Side chains at the interface of a minibinder and a response regulator

The target was a LytR/AlgR family response regulator transcription factor from Lachnospira multipara, possibly a single domain of it, and the starting design was a 63-residue minibinder.

Target: MIKIAILNKKKHMLEKLHNIILEYSFRRNIEIIIDEFIHENELYSIKSNHDLIIKQEDLPNETIYKETVFNIIDEFFQTINDSKKYIILKQGLDQKIIKIKDILFIEAFGKLSLVHVLTENRVIESTELLASLEKRLDNKFCRCHRSCLVNLRHVISYNQTHAILITGTKVDISRRKHKFFEEKYNHLSYKK

Starting design: MKKKKKEIEINLGKKEGGELIARFDGKEITKNLPPSSLDKLSEKEIKKYIKKFFKKVLKVLKK

The predicted pose of the binder on its target:
């Protein structure tokens, strides 16, 4: 879930900013959690778990431009995407920002893609198709099975039927994909 | 101590200008807006400063 904190000493300015972000959420079709703060020490003492903090301090006038706020949020998402270090995963209208190198493998399950994440030992359900995710990831991912996309960074060994990941997890390698997997894995492993 | 979380902090206005702050993995990037308030800059000028800031953030993220 994308979380945005907003800070302003004046409640009516918080209401304005909140409504602008709600309009952004509606127009972009992205679910956003908005947390309001009047005092900076409240934000600091709770320890922020927000993705973005927008604040205004001690302004003599009460000017806020909707298009400036939209631009900040658009540039935030664009920057995360352009980094090629993170991927934004969609769970319906909810979005999660995940480090690409923390993904173990992704498997198709019905209409969902199940994204297995190393660092949190959890599975993230994405409403995006496996093929769509494949296009957005880097070249260290391999489609080893029609229903599986494996992060080669985490493969420690393989045989004719499966790869073994650093967690001990086995992922299937289809017969058709085995040569492609082998070539790609060996190319990455060549530089020890 | 709790896990570090990435965050981007934008101060749209201060009495002496604003601040754009990004915090990732113990790193901090700050860009000060000009001393004039945001209401004295055109929207186009503000967009340019925001874009420059996020380009700096991008460079840090790619490292």
């Amino acid at each position: 879930m994308i979380k945005i904190a907003i800070l302003n000493k004046k409640k009516h300015m918080l209401e304005k900013l909140h409504n602008i972000i709600l309009e952004y959420s509606f127009r972009r079709n992205i679910e956003i959690i908005i947390d309001e703060f009047i005092h900076e020490n409240e934000l600091y003492s709770i320890k922020s778990n927000h993705d973005l903090i927008i604040k205004q301090e001690d302004l003599p006038n009460e000017t806020i431009y909707k298009e400036t706020v939209f631009n900040i949020i658009d540039e935030f998402f664009q920057t995360i995407n352009d980094s090629k270090k993170y991927i934004i995963l969609k769970q319906g209208l909810d979005q999660k920002i995940i480090k690409i190198k923390d993904i173990l493998f992704i498997e198709a399950f019905g209409k969902l893609s199940l994204v297995h994440v190393l660092t949190e030992n959890r599975v993230i359900e994405s409403t995006e198709l496996l093929a769509s995710l494949e296009k957005r990831l880097d070249n260290k991912f391999c489609r080893c099975h029609r229903s599986c996309l494996v992060n080669l960074r985490h493969v420690i060994s393989y045989n004719q039927t499966h790869a073994i990941l650093i967690t001990g997890t086995k992922v299937d390698i289809s017969r058709r994909k085995h040569k492609f997997f082998e070539e790609k894995y060996n190319h990455l492993s060549y530089k020890k | 101590m709790k896990k570090k979380k990435k965050e981007i902090e934008i101060n749209l206005g201060k009495k002496e200008g604003g601040e754009l702050i990004a915090r990732f993995d113990g790193k901090e990037i700050t860009k000060n807006l000009p001393p004039s308030s945001l209401d004295k800059l055109s929207e186009k000028e503000i967009k340019k400063y925001i874009k420059k800031f996020f380009k700096k953030v991008l460079k840090v993220l790619k490292k």

The binder's first strand paired with a target strand, with I8, I10 and L12 hydrogen bonding to the backbone of target D51, I53 and K55. Beside it, the binder's helix laid I50, F54, V57, L58 and L61 along the target's helical surface from I72 to S83. All structures and binding effects described here came from computation, not experiment.

Each design was built from, and compared with, the best design so far. Substitutions and unlabelled residues belong to the binder.

With K2I and L61E, predicted affinity decreased. K2 had no stable contact, while L61 had rested against target S83. The new complex could not be placed reliably, so putting a charge at an interface leucine was only a plausible cause.

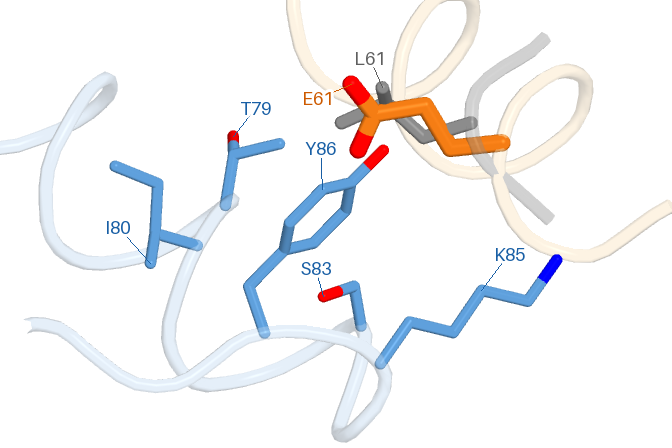
L61E near target T79, S83 and Y86, with the old side chain gray, the new one orange and target residues blue. Here and below, any dashes link polar atoms that lie close in one sampled model; only those that persist from model to model count as bonds in the text.

I8L with D25K was predicted to destabilize the complex. Leucine kept the contact with target F76 but lost target L52 and the backbone bond to target D51, suggesting that isoleucine suited this strand better. The charge reversal also removed D25's salt bridge with target K99, so either substitution could have been responsible.

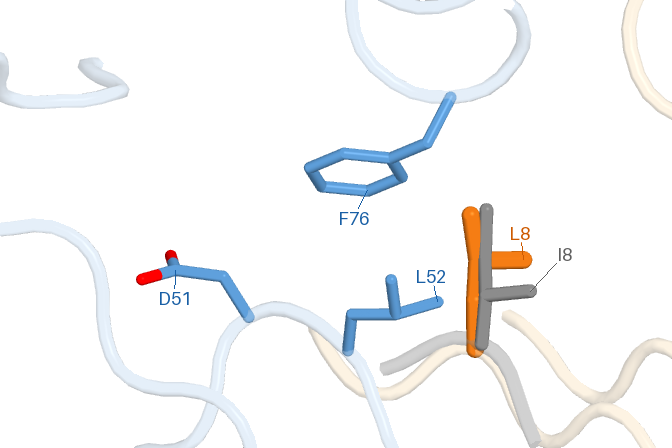
I8L beside target D51, L52 and F76.

F54K made the modelled interaction much weaker. The phenylalanine had lain against target E75, F76 and T79. The lysine design's position was uncertain, but a flexible, charged side chain probably could not replace that broad nonpolar ring, even with a glutamate nearby.

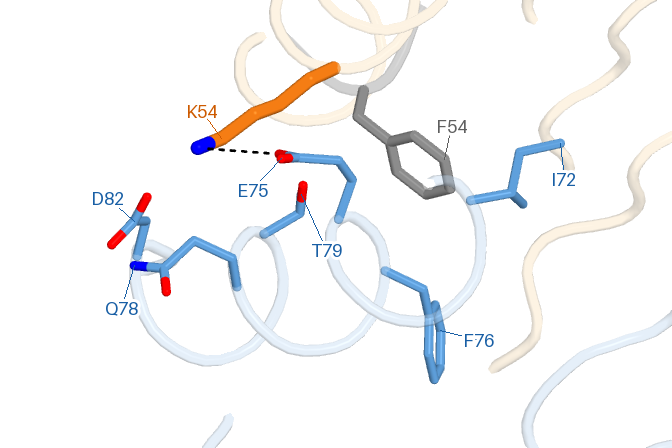
F54K among target I72, E75, F76 and T79.

For I10S with D39E, predicted affinity was lower. I10 had touched target I72 and paired with target I53 and K55; serine held none of these, and the binder shifted, bringing E19 to target K55. D39 had only grazed target N61. A polar side chain may have unsettled the strand pairing, although the substitutions were not separated.

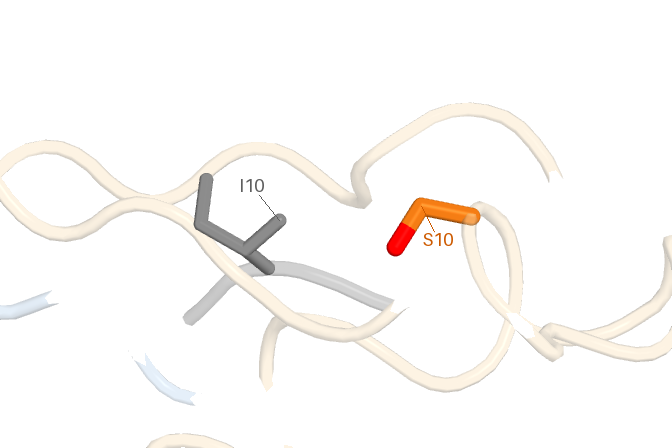
I10S, with the old binder laid onto the new pose and no target residue close enough to draw.

K47H with L61N was expected to reduce affinity. K47 had contacted target N71, and L61 target S83. No dependable arrangement emerged, leaving it unclear whether the shorter histidine or the polar asparagine mattered more.

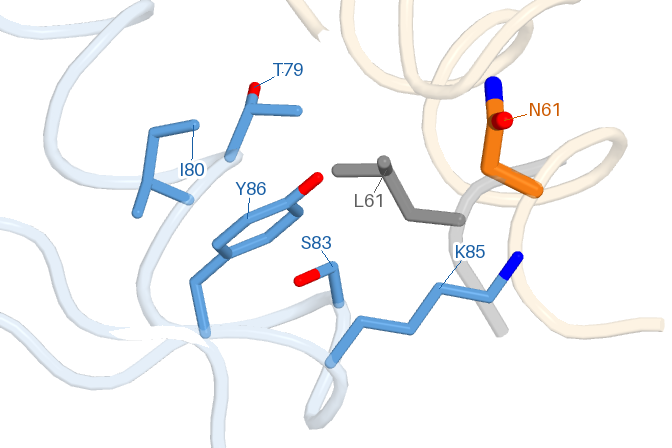
L61N near target T79, S83 and Y86.

With F54I and K62A, predicted affinity fell sharply, and the binder's placement was uncertain. Alanine shortened a side chain that had reached target S83. Isoleucine kept position 54 hydrophobic, but may have been too small to cover target E75, F76 and T79 as the ring had.

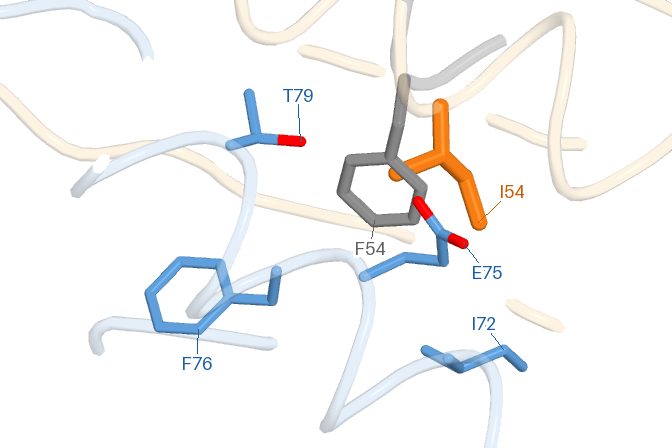
F54I near target E75, F76 and T79, with the variant laid onto the earlier design's pose.

K47E with L58F was predicted to destabilize the complex greatly. L58 had fitted against target T79, D82 and S83, where a ring might have been too bulky. The charge reversal beside target N71 was another candidate, and no trustworthy structure was available to distinguish them.

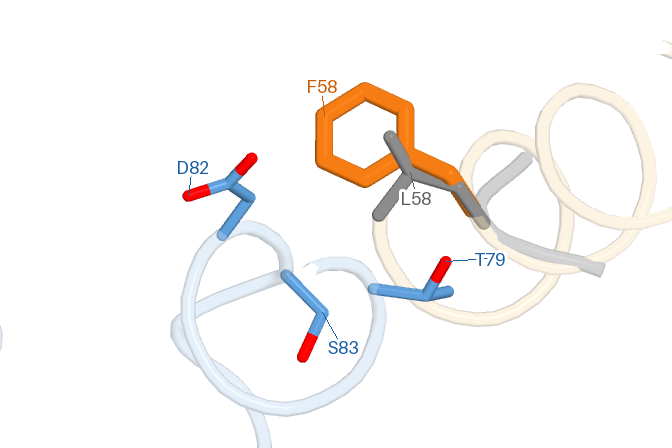
L58F beside target T79, D82 and S83.

With K6F, the modelled interaction got stronger. The lysine had touched target Y86 and I97, whereas phenylalanine gathered target F76, I80 and Y86 around its ring, probably burying a hydrophobic patch that lysine had used poorly. Elsewhere, K63 gained a backbone hydrogen bond to target K85 and K62 left target S83. K6F was carried forward in the new best design so far.

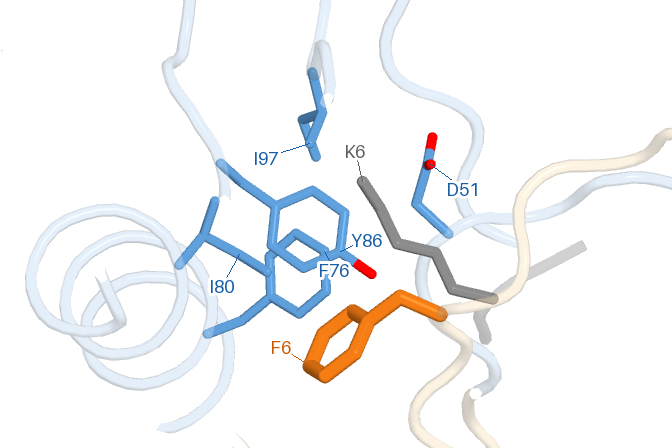
K6F among target F76, I80, Y86 and I97.

I10L left predicted affinity about the same. Leucine preserved the backbone pairing and the contact with target I72, and also reached target L52. The added contact brought no evident benefit, and isoleucine stayed.

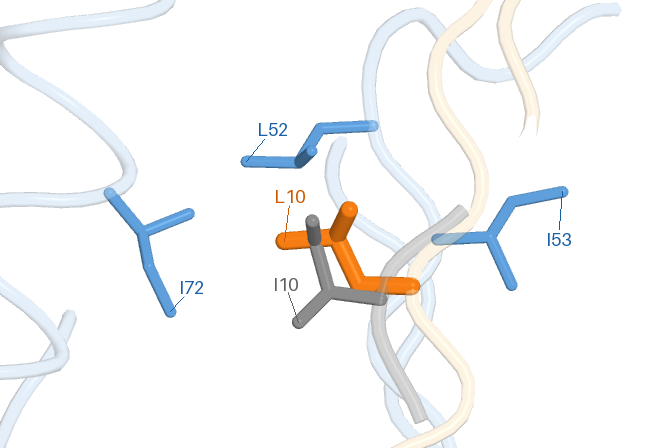
I10L beside target L52, I53 and I72.

E43Q also made little difference to the modelled interaction. Glutamine removed a negative charge near target E67 and kept contacts with target Y65 and T68, but lost a hydrogen bond to the E67 backbone. These effects may have cancelled, and the substitution was not kept.

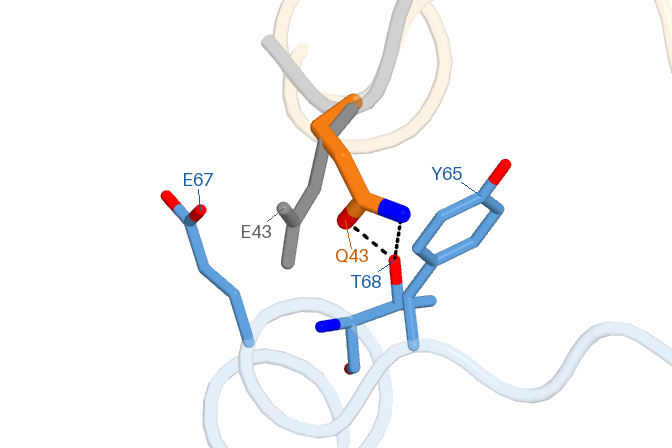
E43Q near target Y65, E67 and T68.

With K15I and K47L, predicted affinity was essentially unchanged. K15 had only brushed target E57 and D58, and isoleucine made no lasting contact. Leucine at 47 still met target N71, exchanging target E67 for T68. Neither positive charge appeared essential, and neither substitution was retained.

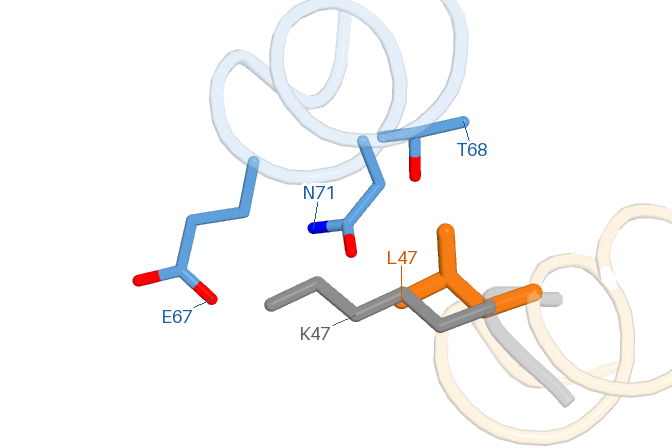
K47L near target E67, T68 and N71.

V57H with L61Q was expected to reduce affinity greatly. V57 had touched target T79, while L61 lay against target S83 and Y86 and made a backbone hydrogen bond to target K85. The new arrangement was unresolved, but making both positions more polar probably spoiled the fit of this end of the helix.

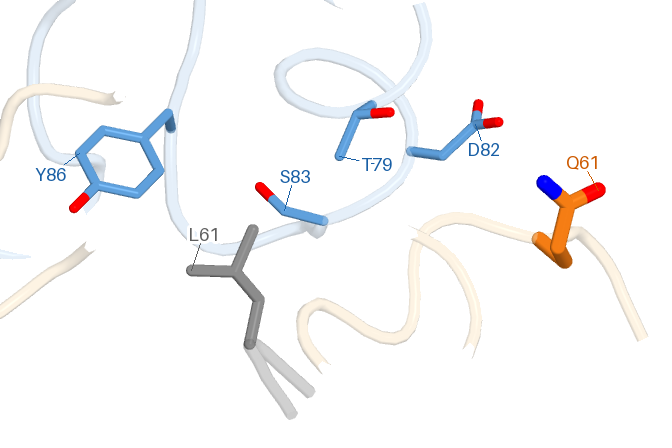
L61Q near target T79, S83 and Y86, with the variant laid onto the earlier design's pose.

For I8Q, predicted affinity was much lower. I8 had combined backbone pairing with side-chain contacts to target L52 and F76. No reliable placement was found for the glutamine design; a polar amide would presumably be costly to bury between those hydrophobic residues.

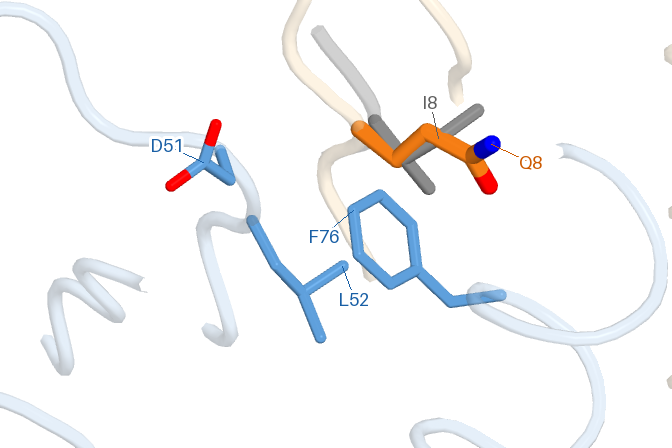
I8Q beside target D51, L52 and F76.

With K5D and I10A, predicted affinity increased. K5 had lacked a stable contact, whereas D5 made a backbone hydrogen bond to target Y86 and touched target Y86 and K99, whose positive charge may have favored aspartate. Alanine gave up target I72 but, unlike serine earlier, kept the strand pairing. K4 also settled against target N49, H50 and D51. Neither substitution could be credited alone, and both entered the new best design so far.

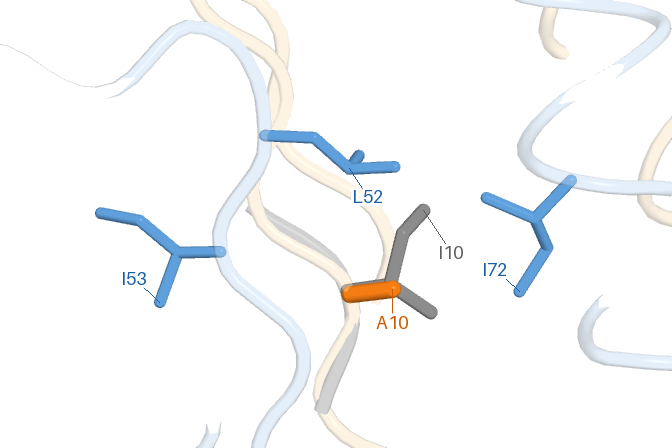
I10A beside target L52, I53 and I72.

L12E with F54W made the modelled interaction far weaker, and the binder could not be positioned with confidence. L12 had contacted target I72, a poor neighbor for a carboxylate. Tryptophan may also have been too large for the site on target E75, F76 and T79.

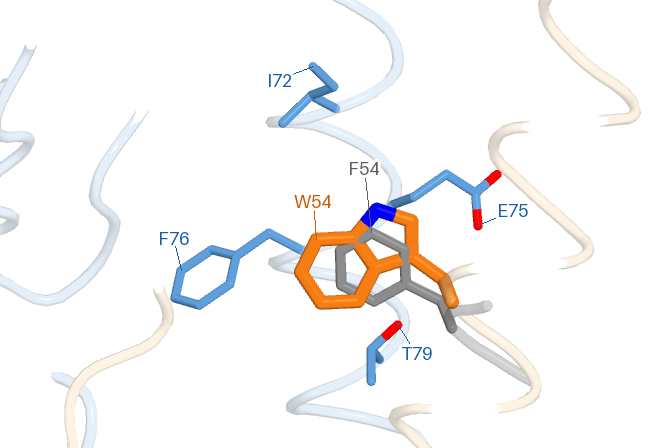
F54W among target I72, E75, F76 and T79.

For E9I with L12Q, predicted affinity decreased steeply. Isoleucine still touched target I53 and K55 but lost E9's salt bridge with K55 and hydrogen bond to target Y44. Glutamine lost L12's contact with target I72 and its backbone bonds to target K55 and E57, leaving only glancing contacts. Either loss could have loosened the strand.

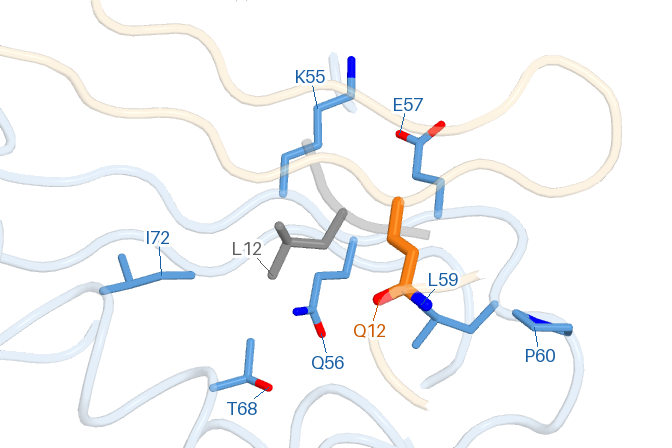
L12Q near target K55, E57, L59 and I72.

F6T was predicted to destabilize the complex severely. Threonine formed a hydrogen bond to target Y86 but gave up the ring's contacts with target F76, I80 and Y86. As with the original lysine, the comparison suggested that covering this patch was worth more than offering it a polar group.

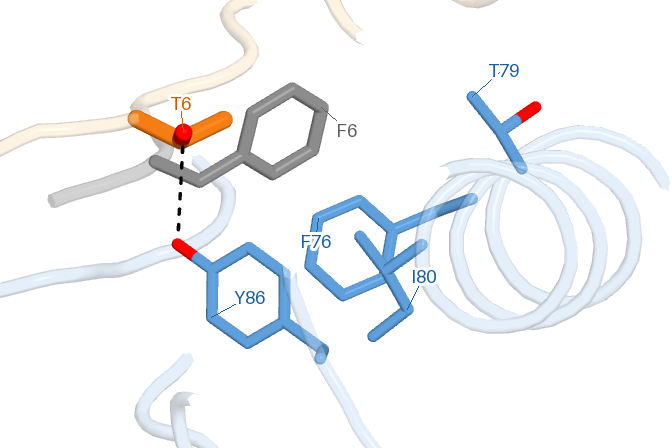
F6T among target F76, I80 and Y86.

With F24G, predicted affinity was lower. F24, on the binder's second strand, had only skimmed target Y86, so its own target contacts explained little. Glycine may have loosened the binder's fold; K4 lost target D51 and K63 lost its bond to target K85.

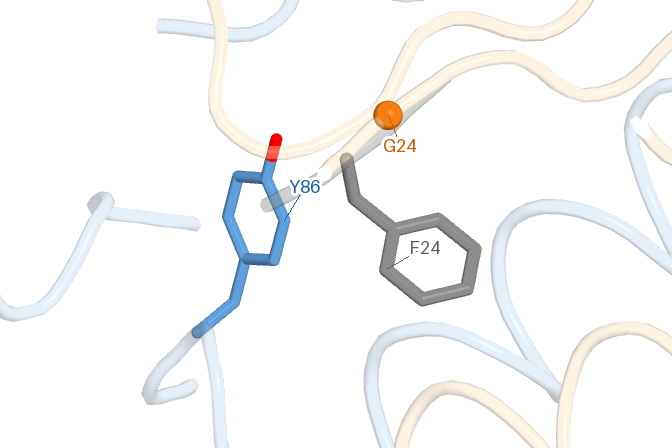
F24G near target Y86.

The best design overall carried K5D, K6F and I10A. Its predicted affinity was much higher than that of the start, and its interface was modelled with confidence.

Final design: MKKKDFEIEANLGKKEGGELIARFDGKEITKNLPPSSLDKLSEKEIKKYIKKFFKKVLKVLKK

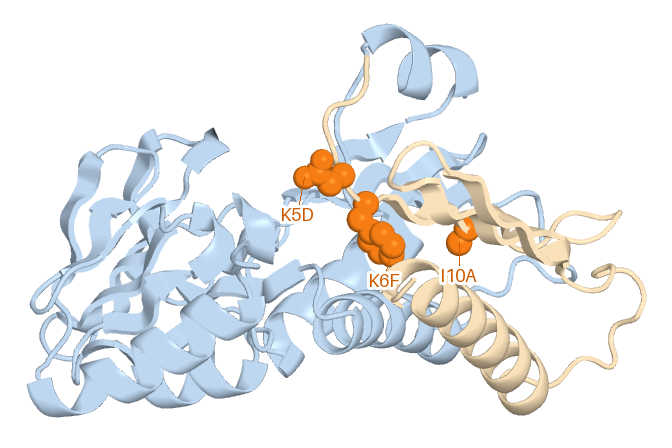
The whole final complex, with the target pale blue, the binder pale orange and side chains that differ from the start as orange spheres.

The predictions favored a binder that paired its first strand with target D51 through E57 and covered the neighboring hydrophobic surface. The clearest preferences were phenylalanine at 6 against target F76, I80 and Y86, isoleucine at 8 against target L52 and F76, and phenylalanine at 54 against target E75, F76 and T79. A polar or charged replacement at each caused a large predicted loss, and designs with isoleucine or tryptophan at 54 also fared badly.

Evidence from paired substitutions, which was less certain, favored aspartate at 5 near target K99, glutamate at 9 for target Y44 and K55, leucine at 12 against target I72, and V57, L58 and L61 along the helix. Position 10 accepted nonpolar side chains of different sizes, while glutamine at 43 and leucine at 47 were tolerated. Overall, the predictions argued against polar groups at the hydrophobic contacts, extra bulk at 54 or 58, glycine at 24, and any change that broke the strand pairing.